The target is a TonB-dependent receptor from Bacteroidota.

Target sequence: MKKNLLFTCTLLLPLMLFAQQTGATFKNGLDSLVFINGKAVFCLTGFAGLSTAQVGEGSYEQVDHFLLIKTSDYSGPKSAYQPIKGSTNDSCLVKVVGSDNYPLQNILVEARTKSDKVLEGKVSGDDGKAWFKDNDKLEKITVSAMGYDAITIDHTLGKHYLVTMTENNIIENSTVVFSIRTVDDETISLLLLTDDFKESKNRLSDLQKLEKKIRKRNLLEKRLKKVYVPYVRKM

Starting binder sequence: MEEEFEKILKRFPADQIFAKLLAAGDVDPESVRRIYELIKEKGGRLTKDMIKSILIEVLGEDKGNDAFEKLLKSLE

Structure prediction before any mutation:
């Protein structure tokens, strides 16, 4: 079985040649697509109906004008939690803050069983707090809101938590597909086709069908310009 | 150009809709989660008709229409 067919398509588009380079950075305001060390790293606002950024990184492959990124564990900022002291053992406090340590209100906080059955849900107040009755049925706590990196706490009876939420929609362990168009020597146009592509033996046909479907939605493409990042010396 | 911007401006970012729904406090947290999952499934910016349809699906016609009207006031 011959597996080298994909690498012989380097003649299709200037972007395909460019995407094989070891270092390229495309930006427009807060939006970026970076090719570094064999990985593609993206941070793109306005995709998937969100005003916050979609972020991801991973190995990449170009098929015709499609950029496929197999996302892995994201190395950038993620939501996190740590235990904190509480005043009682019959309740569980969850305090939610942003990366600036300010309380975040309007965050969904859900108490769950081991099997993910929701026991109780609450919305954080202006002090960022939500509390639950603490008992042996409470085994997980999920903290989520759209535009934030959701997190699950593995709860231990008597524990209380500080949760720091990151304002990104992190895409991990899936195949993200962009349709890429070269506008000029330094400018590309990106359209997100899917954040969860299911590969098959007829990938190009599937990608073409997907693009036709997505383009009917008249979504705005993102234009990014190549930038030259100064060499950063390690001191 | 401008026509494409106007089409996009007629749609609402899902995270802004979700935040306003939570801030209103009129929908219980379990229903908010179901709405969140339906919005995520759509995968794009939401029209007023899509928002209304989702709210009716989760809350029923009476409560869904009521929630939609309250949400519209906070958007406009």
């Amino acid at each position: 079985m011959k597996k080298n067919l994909l690498f012989t398509c380097t003649l299709l588009l200037p972007l395909m040649l460019f995407a094989q380079q070891t270092g390229a950075t495309f930006k427009n305001g807060l939006d970026s697509l970076v090719f570094i060390n064999g990985k593609a790293v993206f941070c793109l606002t306005g995709f998937a109906g969100l005003s916050t950024a979609q972020v991801g990184e991973g190995s990449y492959e170009q098929v015709d004008h499609f950029l496929l990124i197999k996302t892995s564990d994201y190395s950038g900022p993620k939501s996190a939690y740590q235990p904190i002291k509480g005043s009682t053992n019959d309740s569980c406090l969850v305090k939610v803050v942003g990366s600036d340590n300010y309380p975040l209100q309007n965050i969904l906080v859900e108490a769950r069983t081991k099997s993910d059955k929701v026991l109780e849900g609450k919305v954080s107040g202006d002090d960022g707090k939500a509390w639950f009755k603490d008992n042996d049925k409470l085994e997980k706590i999920t903290v989520s809101a759209m535009g934030y990196d959701a997190i699950t706490i593995d709860h231990t009876l008597g524990k209380h938590y500080l949760v720091t939420m990151t304002e990104n929609n992190i895409i991990e362990n899936s195949t993200v597909v962009f349709s890429i168009r070269t506008v000029d020597d330094e400018t590309i146009s990106l359209l997100l086709l899917t954040d969860d592509f299911k590969e098959s033996k007829n990938r190009l046909s599937d990608l073409q069908k997907l693009e036709k479907k997505i383009r009917k939605r008249n979504l705005l493409e993102k234009r990014l310009k190549k930038v030259y990042v100064p060499y950063v010396r390690k001191m | 150009m401008e026509e494409e911007f106007e089409k996009i401006l007629k749609r609402f970012p899902a995270d802004q809709i979700f935040a306003k729904l939570l801030a209103a406090g009129d929908v219980d947290p379990e229903s908010v989660r179901r709405i969140y999952e339906l919005i995520k499934e759509k995968g794009g910016r939401l029209t007023k008709d899509m928002i209304k349809s989702i709210l009716i699906e989760v809350l029923g016609e009476d409560k869904g229409n009521d929630a939609f009207e309250k949400l519209l006031k906070s958007l406009e």

All the structures and binding outcomes described here are predicted by computation, and none is measured.

## Candidate 1: D15F

What happens when D15F puts an aromatic ring in place of an acid in the binder's second helix? The candidate ranks lower than the starting design. Neither binder can be placed reliably on the target, so no contacts explain the difference. The starting design remains the template, the best design so far and the basis for the next replacement.

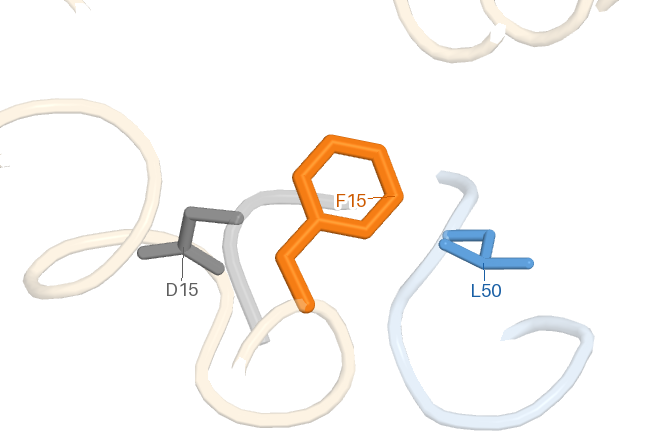
Binder replacement D15F is shown near target L50, with the old binder laid onto the new pose, the old side chain gray, the new one orange and the target residue blue. These views use one predicted model apiece and draw its polar contacts as dashes; the text counts only contacts that most of the models share.

## Candidate 2: Q16N/R33K

How does the binder fare with Q16N/R33K, which shortens an amide in helix 2 and exchanges basic residues in helix 3? The calculation disfavors the pair. The binding position is uncertain both before and after, which leaves the cause unknown, and the template stays.

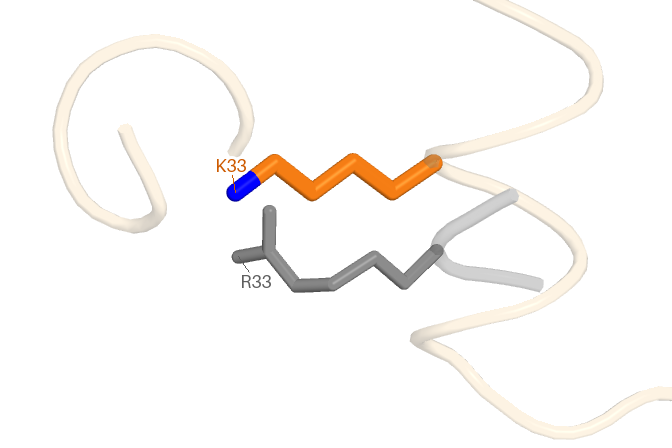
Binder replacement R33K is shown with the old binder laid onto the new pose and no target residue close enough to draw.

## Candidate 3: D15E/G44A

What comes of D15E/G44A, which lengthens the binder's acid and adds a methyl group to a loop glycine? This candidate comes out behind in the prediction. There is still no dependable interface to inspect, and the effects of the two replacements cannot be separated. Neither is kept.

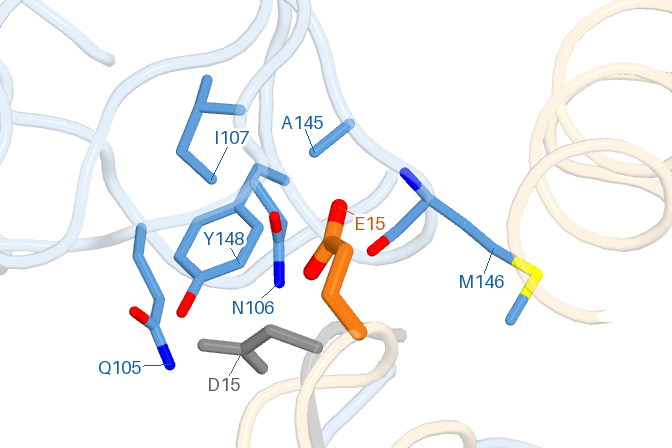
Binder replacement D15E appears among target Q105, N106, I107, A145, M146 and Y148, with the old binder laid onto the new pose.

## Candidate 4: D15S/A23L

Does D15S/A23L, removing a charge and adding hydrophobic bulk in binder helix 2, make a difference? It is expected to be a weaker binder than the template. Its placement on the target is also unresolved, so the result has no structural explanation. The template is unchanged.

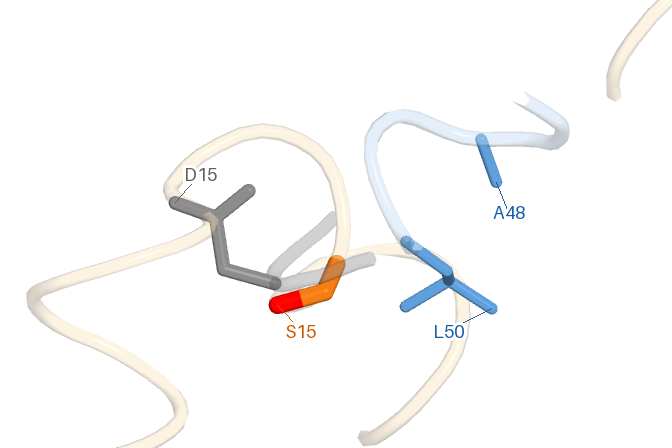
Binder replacement D15S is drawn with target A48 and L50, with the old binder laid onto the new pose.

## Candidate 5: D15E/L22I

What does D15E/L22I do, pairing the longer acid with a differently branched hydrophobic residue in binder helix 2? It is predicted to stabilize the complex greatly.

A well-defined interface appears where there was none to read. Binder E15 lies against target L50, S51 and M146, and hydrogen-bonds to both the backbone and the side chain of S51. Binder I22 rests on target N106 and V123. Glutamate's extra reach may suit the S51 loop while isoleucine supplies a compact nonpolar contact. However, D15E also appears in the lower-ranked D15E/G44A, and L22I is not tested alone, so the credit belongs to the pair. This candidate becomes the template.

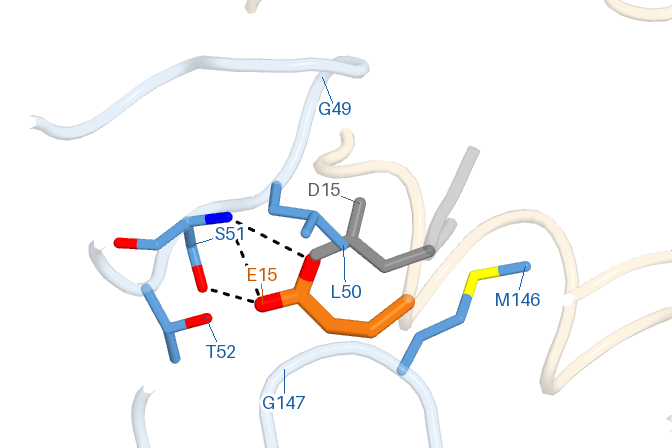
Binder replacement D15E is shown with target G49, L50, S51, T52, M146 and G147.

## Candidate 6: P29M/Y36F

How does the complex respond to P29M/Y36F in binder helix 3? The calculation strongly disfavors it.

In the template, binder P29 sits against target G121 and K122, and binder Y36 against target A145 and M146. The candidate no longer has a reliable binding position. A long, flexible methionine might fit the target strand less neatly than proline's compact ring, or the tyrosine hydroxyl might matter, but the pair cannot distinguish these possibilities. Both replacements are dropped.

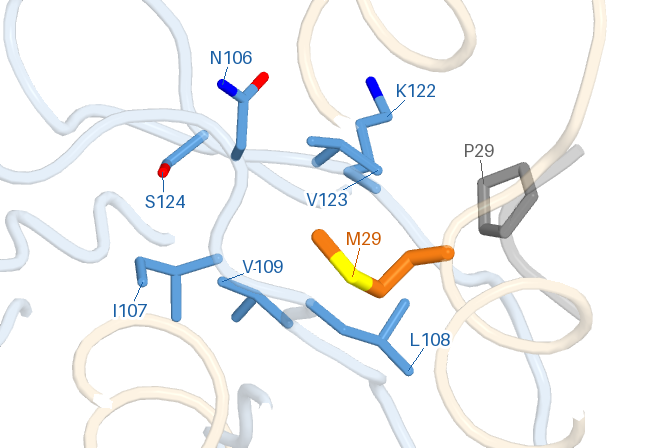
Binder replacement P29M is laid onto the template's pose, near target residues including L108, K122 and V123.

## Candidate 7: A14N/A19S

What if A14N/A19S makes two alanines in binder helix 2 polar? The candidate comes out ahead in the prediction.

Binder A14 touches target G49 and L50 and forms a backbone-to-backbone hydrogen bond with G49. N14 keeps that bond and the G49 contact, gives up L50, and adds a hydrogen bond to the backbone of target A48. Binder A19 only grazes target N106, whereas S19 hydrogen-bonds to it. Small polar side chains plausibly suit these target loops, which offer partners that an alanine methyl cannot use.

Elsewhere, binder P13 gains contact with target L50, binder R45 meets target G49, and binder R33 hydrogen-bonds to target S144. A backbone bond between binder G44 and target A48 is lost. Both replacements enter the template, with their separate shares unknown.

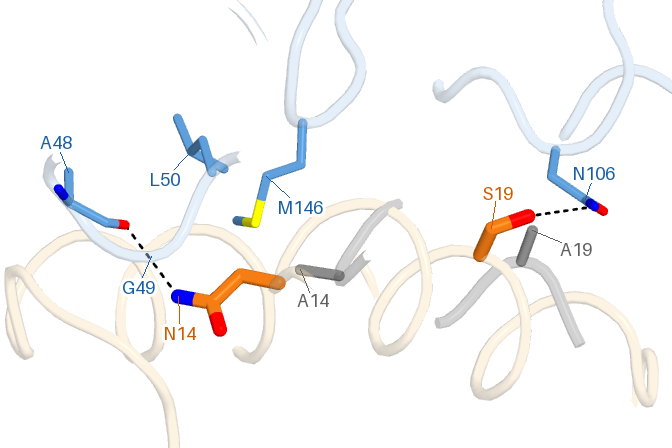
Binder replacements A14N/A19S are shown with target A48, G49, L50, N106 and M146.

## Candidate 8: F18L/G43I

Where does F18L/G43I rank, with a ring removed from binder helix 2 and a branched side chain added to a loop? It ranks lower than the template.

Binder L18 touches target M146, as F18 does. Binder G43 brushes target A48, R217 and L219, and I43 extends this to L192, L193 and I214 without settling firmly on any of them. Binder R33 gains packing against target E110 but loses its hydrogen bond to S144, and the backbone of binder K42 loses its bond to target R217. The light new contacts may not repay those lost bonds. The template stands.

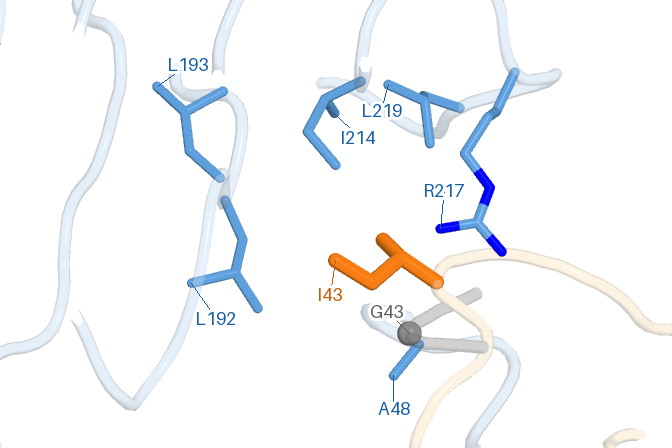
Binder replacement G43I is drawn among target A48, L192, L193, I214, R217 and L219.

## Candidate 9: P13A/Y36F

What follows from P13A/Y36F, which removes a proline ring and a tyrosine hydroxyl from the binder? The pair is predicted to destabilize the complex severely.

Binder P13, in the loop just before helix 2, lies against target L50 and S51, while binder Y36 covers target A145 and M146. With both replaced, the binder's position becomes uncertain. Y36F is now common to two large setbacks, but each also removes an interface proline, so it cannot be singled out. Neither replacement is retained.

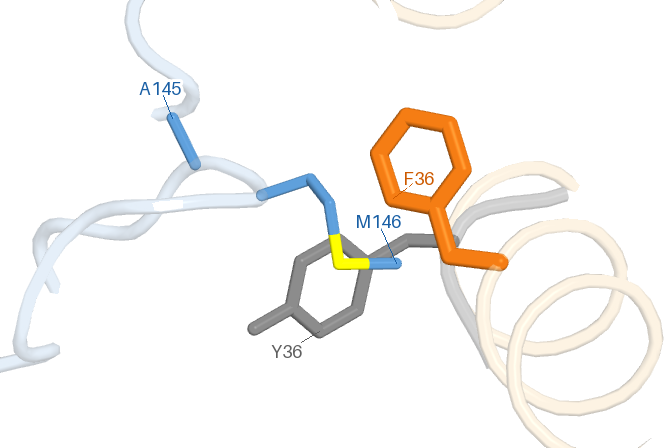
Binder replacement Y36F is shown beside target A145 and M146.

## Candidate 10: E15K/R33K

How does E15K/R33K fare, reversing one binder charge and preserving another? It comes out far behind in the prediction, and the template stays.

Binder E15 hydrogen-bonds to target S51, and lysine cannot take over a carboxylate's role as an acceptor. Binder R33 lies on target L108, forms a salt bridge with E110 and hydrogen-bonds to S144. Lysine keeps the charge there but lacks arginine's broad, flat hydrogen-bonding group. Either change could be responsible, and the candidate gives no trustworthy interface from which to decide.

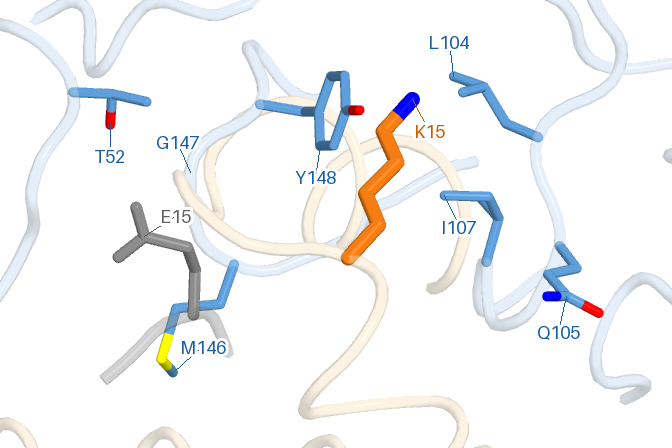
Binder replacement E15K is laid onto the template's pose, near target residues including T52, Q105, M146 and Y148.

## Candidate 11: R33Y

What is the effect of R33Y alone in binder helix 3? The candidate is expected to be a much weaker binder.

Binder R33 engages target L108, E110 and S144, although it also sits near the like charge of target R112. With Y33, no settled binding arrangement emerges. Tyrosine would remove that repulsion but cannot form the salt bridge, which suggests that arginine's pairing and shape are worth more than the repulsion costs. The template keeps R33.

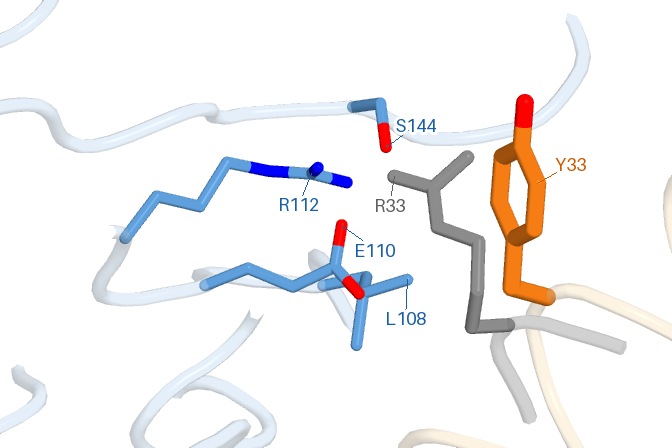
Binder replacement R33Y appears with target L108, E110, R112 and S144.

## Candidate 12: Y36M

What happens when Y36M trades a ring for a flexible side chain in binder helix 3? The calculation favors the replacement.

Binder M36 rests against target A145 and M146, the same partners that Y36 has, so the contacts alone do not explain the gain. One possibility is that methionine molds itself to this small nonpolar patch more easily than a rigid ring does. Y36M joins the template.

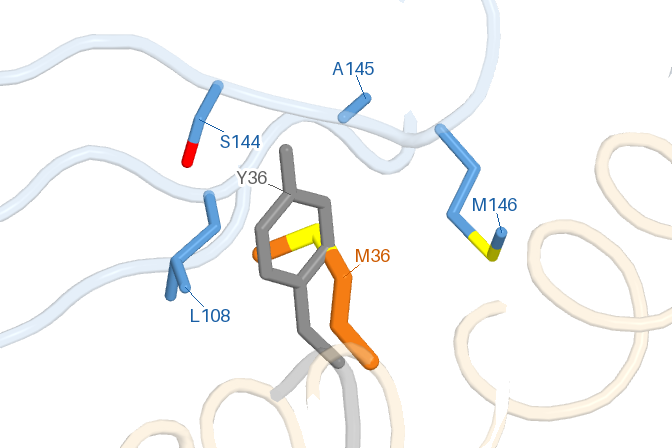
Binder replacement Y36M is shown with target L108, S144, A145 and M146.

## Candidate 13: F18Y/G43E

How does the binder rank with F18Y/G43E, which adds a hydroxyl in helix 2 and an acid in a loop? It ranks about level with the template.

Binder Y18 keeps the contact that F18 makes with target M146 and also reaches A145. Binder G43 only skims target A48, G49, R217 and L219, whereas E43 forms a salt bridge with R217. Binder M36 also gains contact with target L108, and binder K40 with target M146. These additions bring no clear predicted benefit, perhaps because the new polar groups must give up interactions with water. The template is kept.

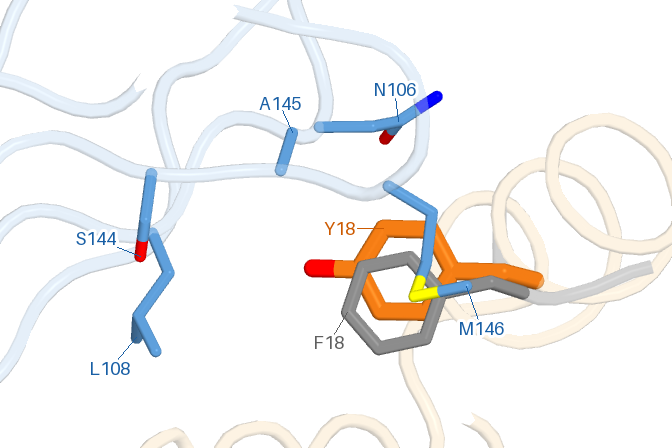
Binder replacement F18Y, from the pair, is drawn with target N106, L108, S144, A145 and M146.

## Candidate 14: G43E

What does the binder's G43E do by itself? The prediction is essentially unchanged.

In place of glycine's glancing contacts, binder E43 makes a backbone hydrogen bond to target R217, this time without the salt bridge. Binder E15 gains hydrogen bonds to target T52, while binder P13 loses contact with target L50 and binder I22 with target V123. The gains and losses may cancel, and G43 remains in the template.

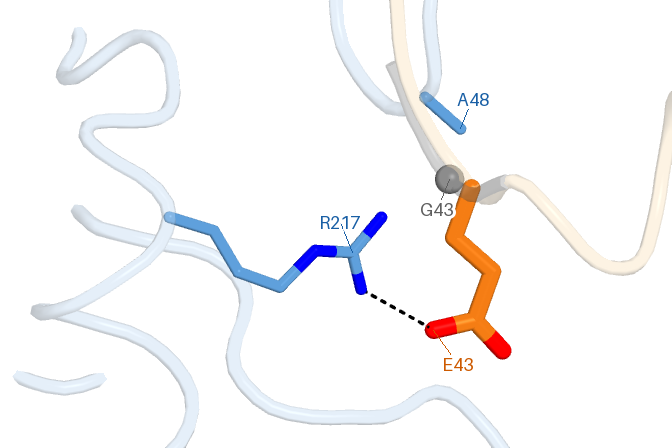
Binder replacement G43E is shown beside target A48 and R217.

## Candidate 15: F18Y

And how does the binder's F18Y fare alone? The calculation has no real preference between it and the template.

Binder Y18 again adds target A145 to the existing M146 contact. Binder M36 reaches target L108, but binder I22 parts from target V123. The ring common to phenylalanine and tyrosine probably does the useful work, with the hydroxyl simply tolerated. The template retains F18.

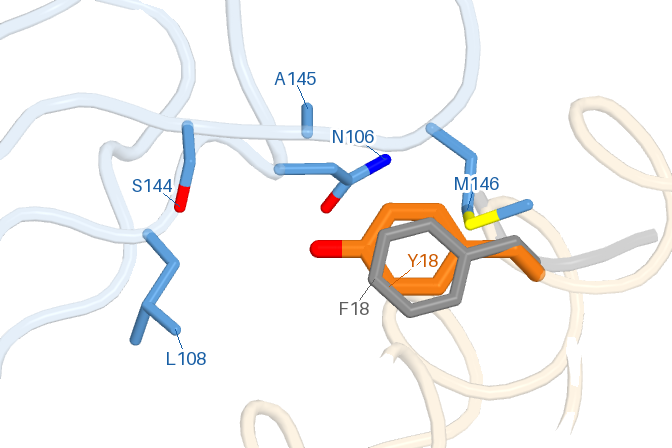
Binder replacement F18Y appears with target N106, L108, S144, A145 and M146.

## Candidate 16: P13A

What results from P13A alone, in the loop leading into binder helix 2? The candidate ranks far lower and is set aside.

Binder P13 nestles against target L50 and S51, whereas the A13 binder cannot be placed with confidence. Proline may provide both a nonpolar surface and a stiff backbone that positions binder N14 and E15. This replacement could account for the setback with P13A/Y36F, although that used an earlier template, and the effect of Y36F remains unknown.

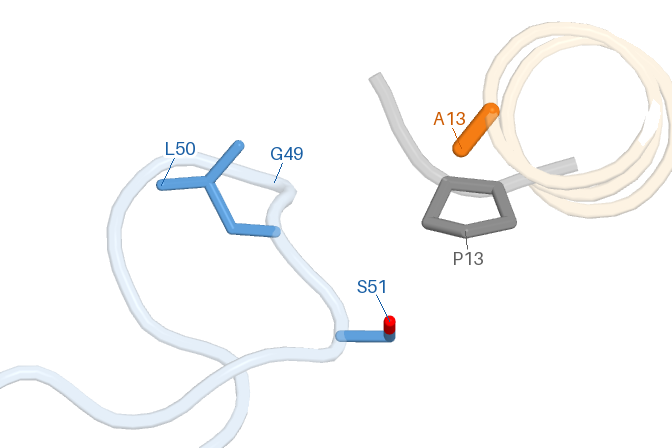
Binder replacement P13A is laid onto the template's pose beside target G49, L50 and S51.

## The resulting design

The best design overall is candidate 12, which carries A14N/D15E/A19S/L22I/Y36M. It has a confidently predicted interface and is expected to be a far stronger binder than the starting design.

Final binder sequence: MEEEFEKILKRFPNEQIFSKLIAAGDVDPESVRRIMELIKEKGGRLTKDMIKSILIEVLGEDKGNDAFEKLLKSLE

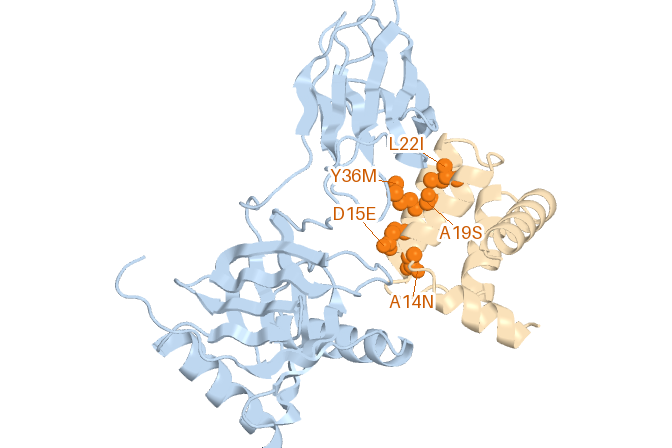
The whole final complex is shown with the target pale blue, the binder pale orange and the side chains that differ from the start as orange spheres.

## What this target wants

At the target loop from A48 to S51, the predictions favor a proline followed by hydrogen-bonding side chains: binder P13, N14 and E15. Further along helix 2, they favor the small polar S19 facing target N106, and the branched binder I22 against target N106 and V123. The support for binder positions 14, 15, 19 and 22 comes from paired replacements.

Around target M146, the favored surface is nonpolar, with an aromatic ring at binder position 18, methionine in preference to tyrosine at 36, and I39 alongside. Arginine is favored at binder position 33, where it engages target L108, E110 and S144. In the modelled interface, binder P29 also meets target G121 and K122, binder V32 meets target L108, and binder R45 meets target G49, while the backbones of binder E41 and K42 bond to target R217.

The predictions argue most directly against the binder replacements P13A and R33Y. They also disfavor the pairs that reverse the charge at binder position 15, replace P29, or combine a smaller residue at 18 with hydrophobic bulk at 43. Tyrosine at 18 and glutamate at 43 are tolerated, but their added contacts bring no clear gain in predicted binding.